# Mutating a nanobody against a clostridial mRNA interferase

The target is an mRNA interferase from Clostridia.

Target sequence: MAGRIYRGDLYYVDLEPVVGSEQGGLRPALIIQNNIGNFYSPTVIVAALSGRIETKAKMPTHHLIKANGRLEDDSLVLLEQIRTVDKSRLHEFAGHLNESDMLDVDKCLAISIALDKLYSSR

Starting nanobody (both chains are numbered sequentially): QVQLQESGGGLVQPGGSLRLSCSASGSFSKIKFAGWYRQALGKQRELVANILRRGRTYYIDSVKGRFTISRDNAKNMVYLQMNSLKPEDTAVYFCNAYLWGRSSSEEERHYWGQGTQVTVSS

Folding the sequences together gives this model.
């Protein structure tokens, strides 16, 4: 069996076609779906990455991650730009985020989908 | 801004070879990755091969071992060497490039050429 897809994995993903302000084309993205879904569903949920790390306003739904060799550049994970994609859209593996990064991603995702009150009680 | 122009398409017999070229206007160093998509008559456009800024490559399984992608950053060129061509490789081949920004004033988007026809038939 081909390698499994895990939450926290980075892939280059083909996000065409898109509409409006959606980010399209081949882009690096982060797997944010839970691992039961990752193992058993034909689809995964991804958050897009951007190179615009020198923005003048920091969004609470963005998390900065460092380059890792396969991911060539420091990048922002955009937890407001999430999408369900078929696994066939996943191309080159680009690394895996550490636990500390994923804790921050979780907070950004919660803010993005209005679940942040659950995190504020902790 | 980037403009892309393909060349090198044509008619070739099965088993033959072609070399596609894609020239880019503008700064090629800002292009995070470049590649080739193809679209056969009546089908959706599909990724064929991709090359990252630092030279890492990706190929779909049906062309692996037969096609080689390369880039020459000094000449602002991307190439696709296609060997052992088969009738199923018949398609319009599109050059694609993804611009990767660092600041909020920089565009992050895909650019596409007009395409070049490759026909493999006896």

All structures and binding effects here are model predictions, and experiments might show otherwise.

## Step 1: K to H at position 32, H to D at position 110

This double mutant is expected to be a much weaker binder and is discarded. In the parent sequence, K32 in CDR1 forms a salt bridge with target D73, and H110 in CDR3 hydrogen-bonds to the backbone of target G24 and L26. The mutant cannot be placed reliably, so its contacts are unknown, but both changes shift the charge in the negative direction.

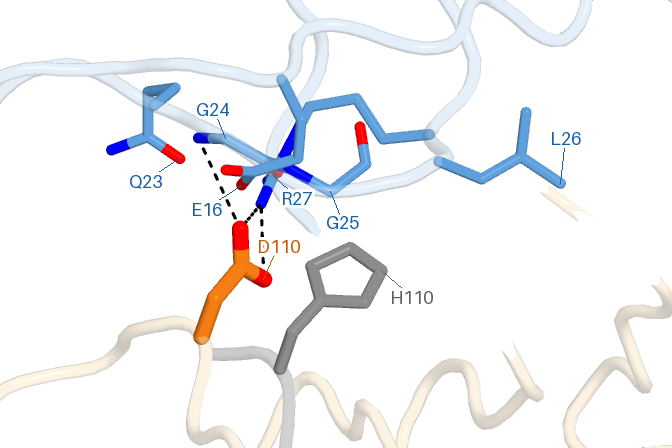
H to D at position 110 near target G24, G25 and L26, with the old side chain gray, the new one orange and target residues blue. These views use one predicted model apiece and draw its polar contacts as dashes; the text counts only contacts that most of the models share.

## Step 2: G to Y at position 101, S to Q at position 104

A much weaker binder is expected from these CDR3 mutations, and neither is kept. G101 grazes target G51 and R52, while S104 rests against target T55. Larger side chains may crowd the loop, though no dependable binding geometry emerges to show it.

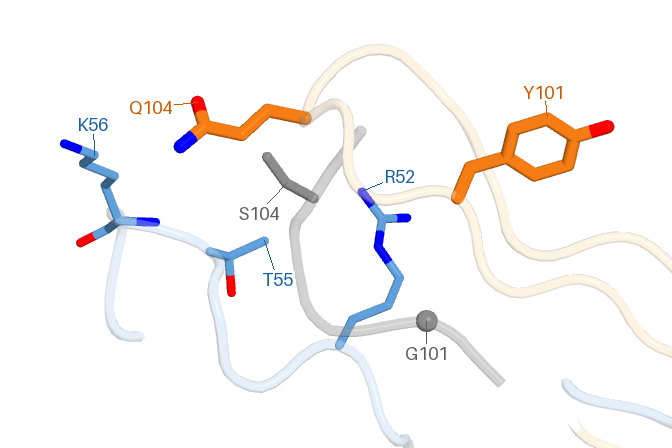
Mutations at positions 101 and 104, with target R52, T55 and K56.

## Step 3: K to H at position 32, F to L at position 33

The CDR1 pair is expected to give a much weaker binder and is dropped. Mostly neutral histidine is a poor substitute for lysine opposite target D73, and leucine lacks the ring that F33 lays against target Y12 and L26. Either could matter, and the mutant's placement is uncertain.

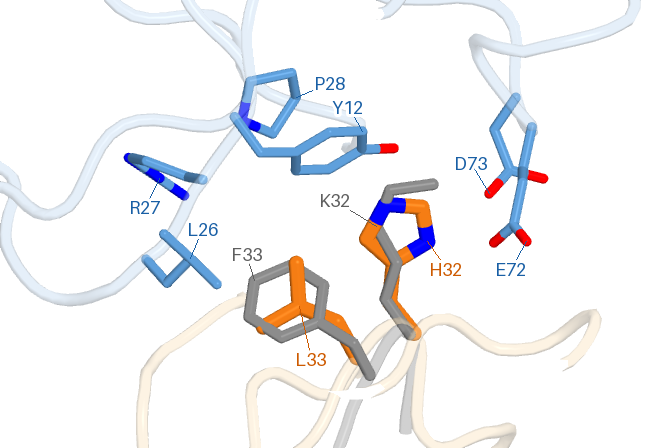
Mutations at positions 32 and 33, with target Y12, L26 and D73.

## Step 4: Y to G at position 98, E to D at position 108

With these CDR3 changes, the nanobody is expected to be a much weaker binder, so the parent sequence stays. Y98 leans on target R27, while E108 hydrogen-bonds to target S50 and pairs with target R52. Glycine removes a side chain and aspartate shortens one, but the resulting complex is too uncertain to interpret.

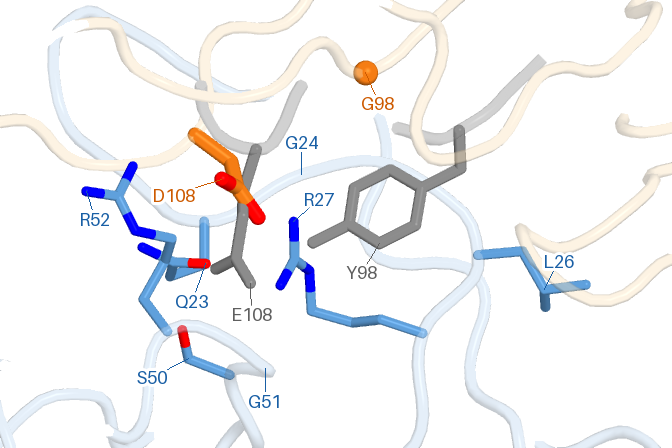
Mutations at positions 98 and 108, with target R27, S50 and R52.

## Step 5: R to E at position 102

This CDR3 charge reversal is expected to produce a much weaker binder and is rejected. R102 makes backbone hydrogen bonds with target I53 and E54, and a salt bridge with the latter. No convincing complex is found for the mutant, plausibly because glutamate repels target E54.

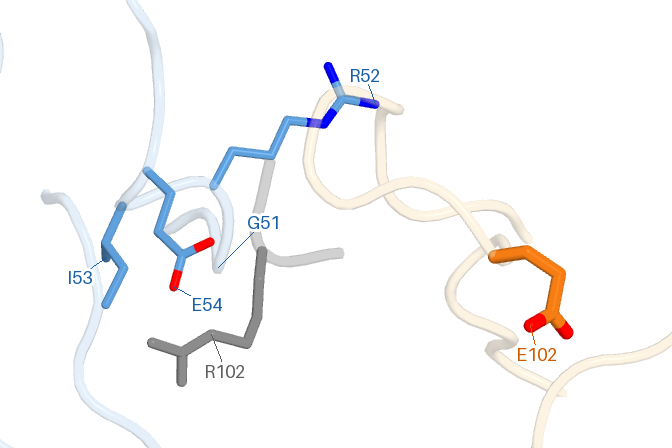
R to E at position 102, laid onto the parent's pose, with target I53 and E54.

## Step 6: E to D at position 106

The mutant is expected to be about as strong a binder as the parent sequence, which is retained. The backbone of E106 in CDR3 hydrogen-bonds to target R52, whereas D106 only brushes it. That bond appears to contribute little.

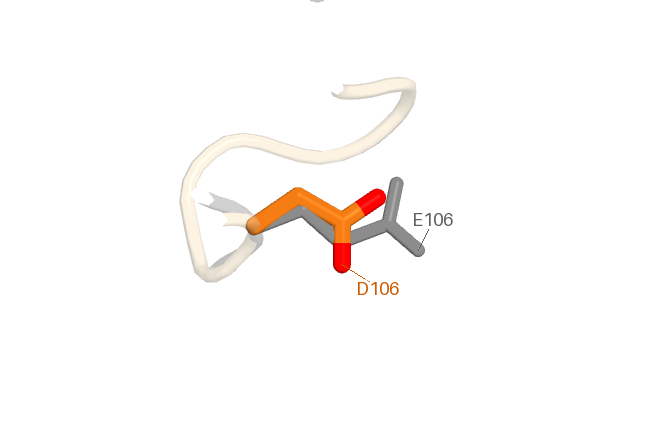
E to D at position 106, with no target residue close enough to draw.

## Step 7: Y to H at position 98

Here a weaker binder is expected, and the mutation is set aside. Where Y98 leans on target R27, H98 hydrogen-bonds to it and to the backbone of target G24. However, the nanobody shifts, losing the bridge from K32 to target D73 and the contacts of F33 with target L26 and W100 with target S50. The new bonds, including some from CDR2, apparently fail to compensate.

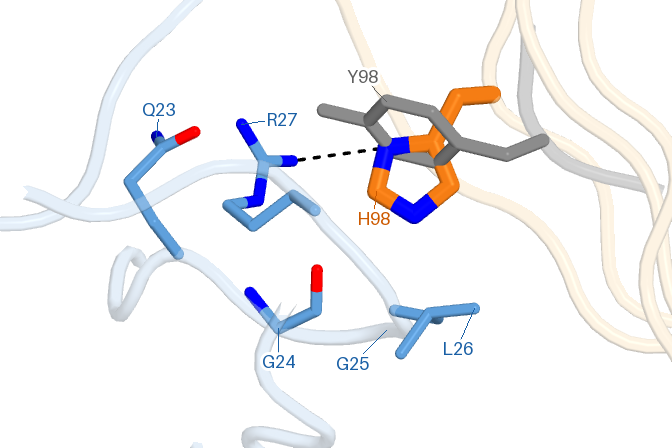
Y to H at position 98, with target G24 and R27.

## Step 8: R to Y at position 54, W to H at position 100

Together these are expected to make a much weaker binder, and both are dropped. R54 in CDR2 holds target E72 through its backbone and by close contact, while W100 in CDR3 covers target P28, L49 to G51 and D73. One mutation removes a charge near an acid and the other shrinks a ring. With no trustworthy structure, their effects cannot be separated.

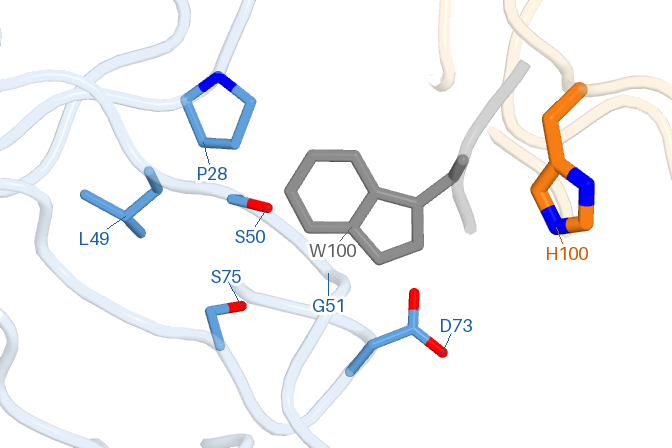
W to H at position 100, laid onto the parent's pose, with target P28, L49, S50 and G51.

## Step 9: E to T at position 108

On its own, this mutation is expected to yield a much weaker binder, and E108 stays. The glutamate bonds to target S50 and the backbone of target G51 and R52, and forms a salt bridge with R52. Threonine is short and neutral, and the mutant has no well-defined placement. Read with step 4, this suggests that the site needs a carboxylate with glutamate's reach.

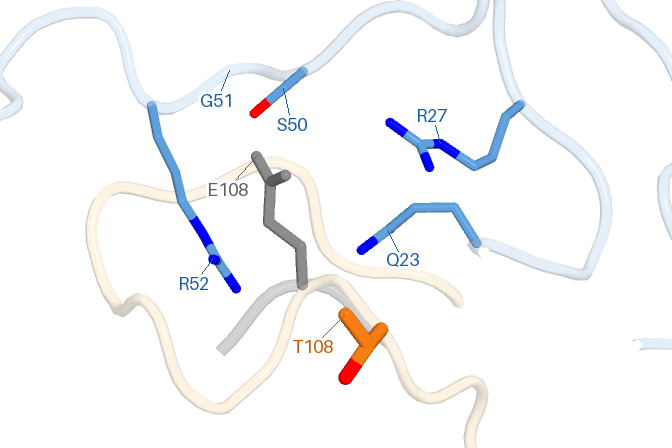
E to T at position 108, laid onto the parent's pose, with target S50, G51 and R52.

## Step 10: Y to I at position 58, Y to L at position 98

The double mutant is expected to be a stronger binder and becomes the parent sequence. In CDR2, Y58 touches and hydrogen-bonds to target H91, whereas I58 nestles among target Y12, L26, H91 and E92. L98 only skims target L26 and R27. Nearby, F33 moves from target L26 to P28, and H110 loses its hold on L26. Broader nonpolar contact at 58 is a plausible cause, but neither mutation is tested alone.

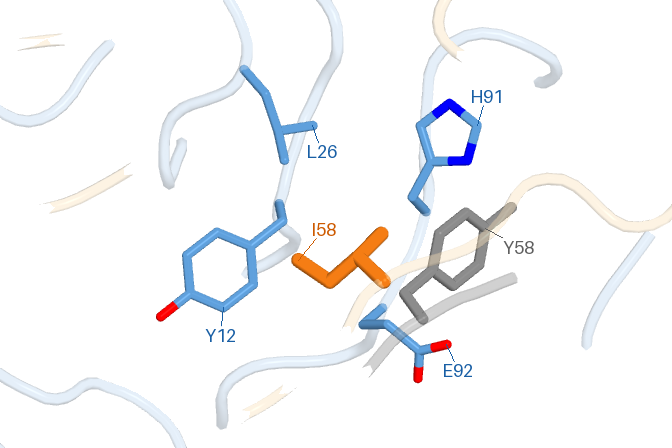
Y to I at position 58, with target Y12, L26, H91 and E92.

## Step 11: S to V at position 104

An equally strong binder is expected, roughly, and the parent sequence is unchanged. S104 now just grazes target R52 and E54. Valine sits more closely against target E54 and T55, but W100 loses contact with target S50 and G51, which may cancel the gain.

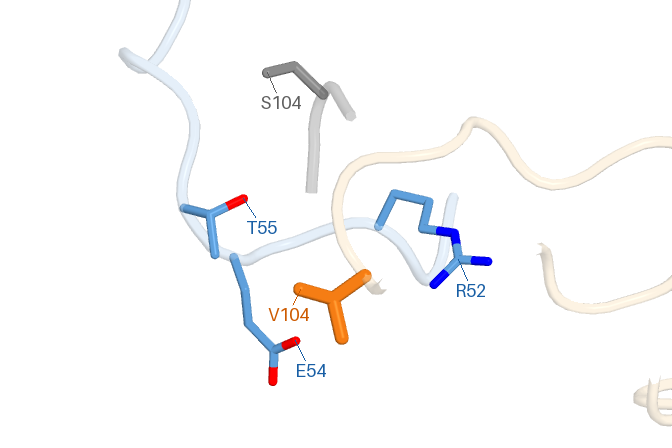
S to V at position 104, with the old binder laid onto the new pose, near target R52, E54 and T55.

## Step 12: I to Y at position 58, S to E at position 103

This combination is expected to be a much weaker binder and is not kept. Tyrosine at 58 touches only target H91, and R54 and R56 lose hydrogen bonds to the target's backbone. In CDR3, S103 lies loosely beside target R52 and E54, while E103 bonds to R52 through its backbone. The narrower contact at 58 or a new acid near target E54 could be responsible.

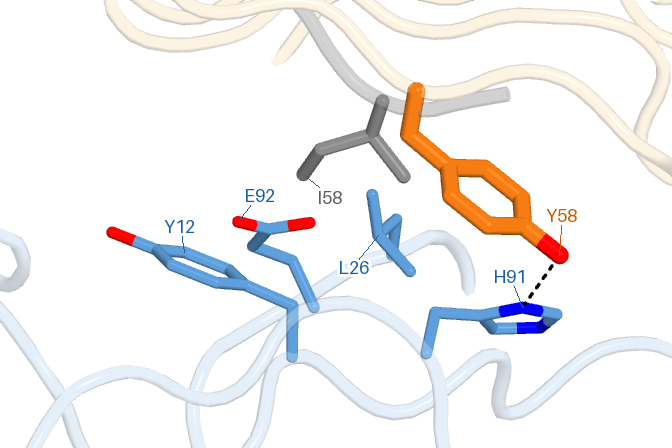
I to Y at position 58, with target Y12, L26, H91 and E92.

## Step 13: E to S at position 106

Serine is expected to leave the nanobody a comparable binder, and it is not adopted. The backbone bond to target R52 fades, as does the bridge between R102 and target E54. Neither interaction seems essential.

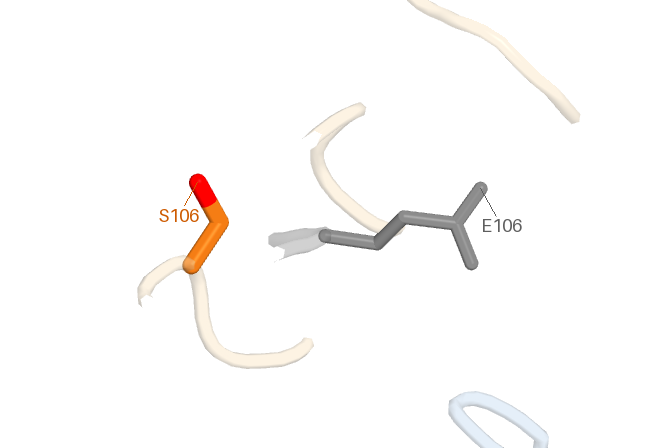
E to S at position 106, with the old binder laid onto the new pose and no target residue close enough to draw.

## Step 14: F to Y at position 33, I to R at position 58

The result is expected to be a weaker binder, so the parent sequence stands. F33 sits against target Y12 and P28, but Y33 meets them only lightly. R58 hydrogen-bonds to target H91 while giving up isoleucine's other contacts, and R56 loses its bonds to the target's backbone. Both mutations add polarity where nonpolar side chains seem to fit more snugly.

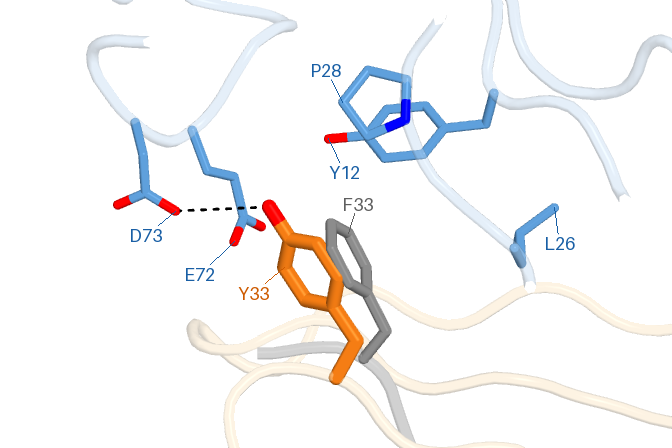
F to Y at position 33, with target Y12, L26 and P28.

## Step 15: R to W at position 56

This CDR2 mutant is expected to be a weaker binder and is discarded. Despite lying near the like charge of target R70, R56 hydrogen-bonds to the backbone of target R70 and F93. Tryptophan keeps only the contact with R70. The lost bonds probably outweigh any relief from repulsion.

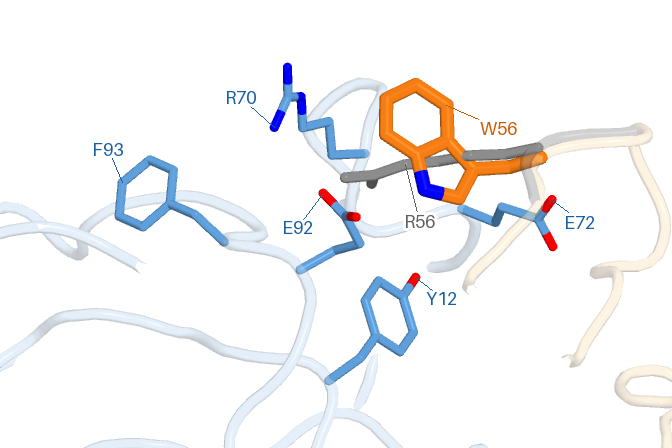
R to W at position 56, with target R70, E92 and F93.

## Step 16: H to N at position 110

Asparagine is expected to make a stronger binder, and the mutant becomes the parent sequence. H110 lies along target G24 and G25 and bonds to their backbone. N110 keeps just the bond to G24, while K32 gains a salt bridge with target E72. The smaller amide may let the nanobody settle better, though the local contacts do not explain the gain.

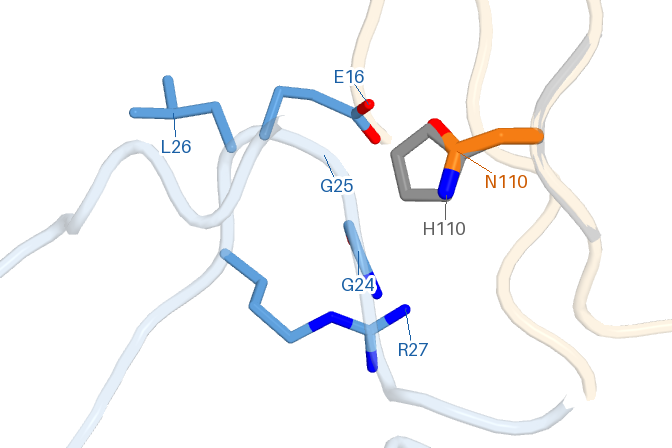
H to N at position 110, with target G24, G25 and R27.

## Step 17: W to Q at position 100, R to G at position 102

This pair is expected to give a stronger binder and is kept. W100 covers target R27, P28 and L49 to G51, and R102 bonds to target I53 and E54, yet neither replacement makes a lasting contact. K32 also loses its bridge to target E72. Meanwhile, R53 and R54 in CDR2 gain backbone hydrogen bonds with E72. Releasing this part of CDR3 may help CDR2 seat itself, but neither mutation can be credited alone.

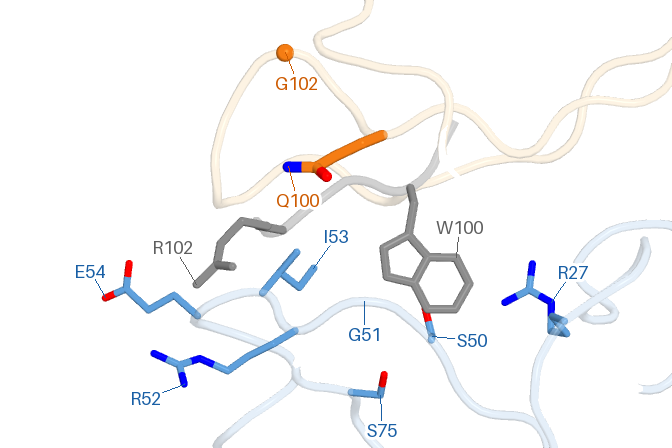
Mutations at positions 100 and 102, with target R27, S50, G51, I53 and E54.

## The final nanobody

The best design overall carries I58, L98, Q100, G102 and N110. It is expected to be a much stronger binder than the starting nanobody, and its interface is modelled with confidence.

Final sequence: QVQLQESGGGLVQPGGSLRLSCSASGSFSKIKFAGWYRQALGKQRELVANILRRGRTIYIDSVKGRFTISRDNAKNMVYLQMNSLKPEDTAVYFCNALLQGGSSSEEERNYWGQGTQVTVSS

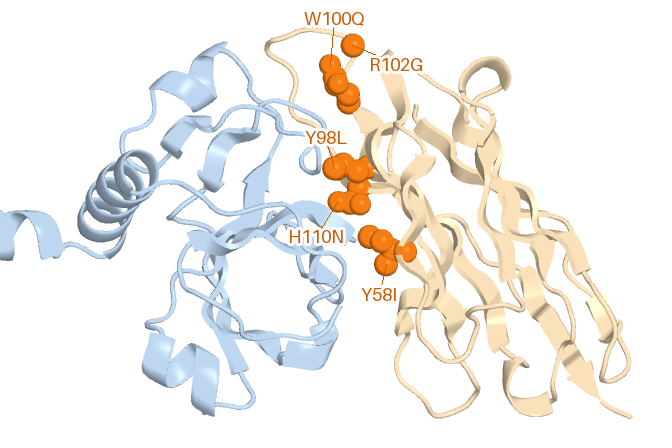
The final complex, with the target pale blue, the binder pale orange and side chains that differ from the start as orange spheres.

## What the predictions favor

The predictions favor nonpolar side chains over the target's Y12, L26, P28 and H91, supplied by the binder's F33, L47, L52 and I58. Binder L98 rests against target R27, and framework Y37 hydrogen-bonds to target D14.

Charged and polar groups surround this patch. CDR2 arginines 53, 54 and 56 engage target E72, D73 and E92. Position 108 favors glutamate, which in the final model bonds to target S50 and G51 and pairs with target R27. A small neutral amide suits position 110, and binder E107 pairs with target K56. Positions 104 and 106 tolerate the changes tried singly, and the large side chains at 100 and 102 can be given up together.

The predictions argue against an acid at 102, threonine at 108, histidine at 98 and tryptophan at 56. Histidine at 32, tyrosine at 33 and arginine at 58 also warrant caution, although they are tried only alongside other mutations.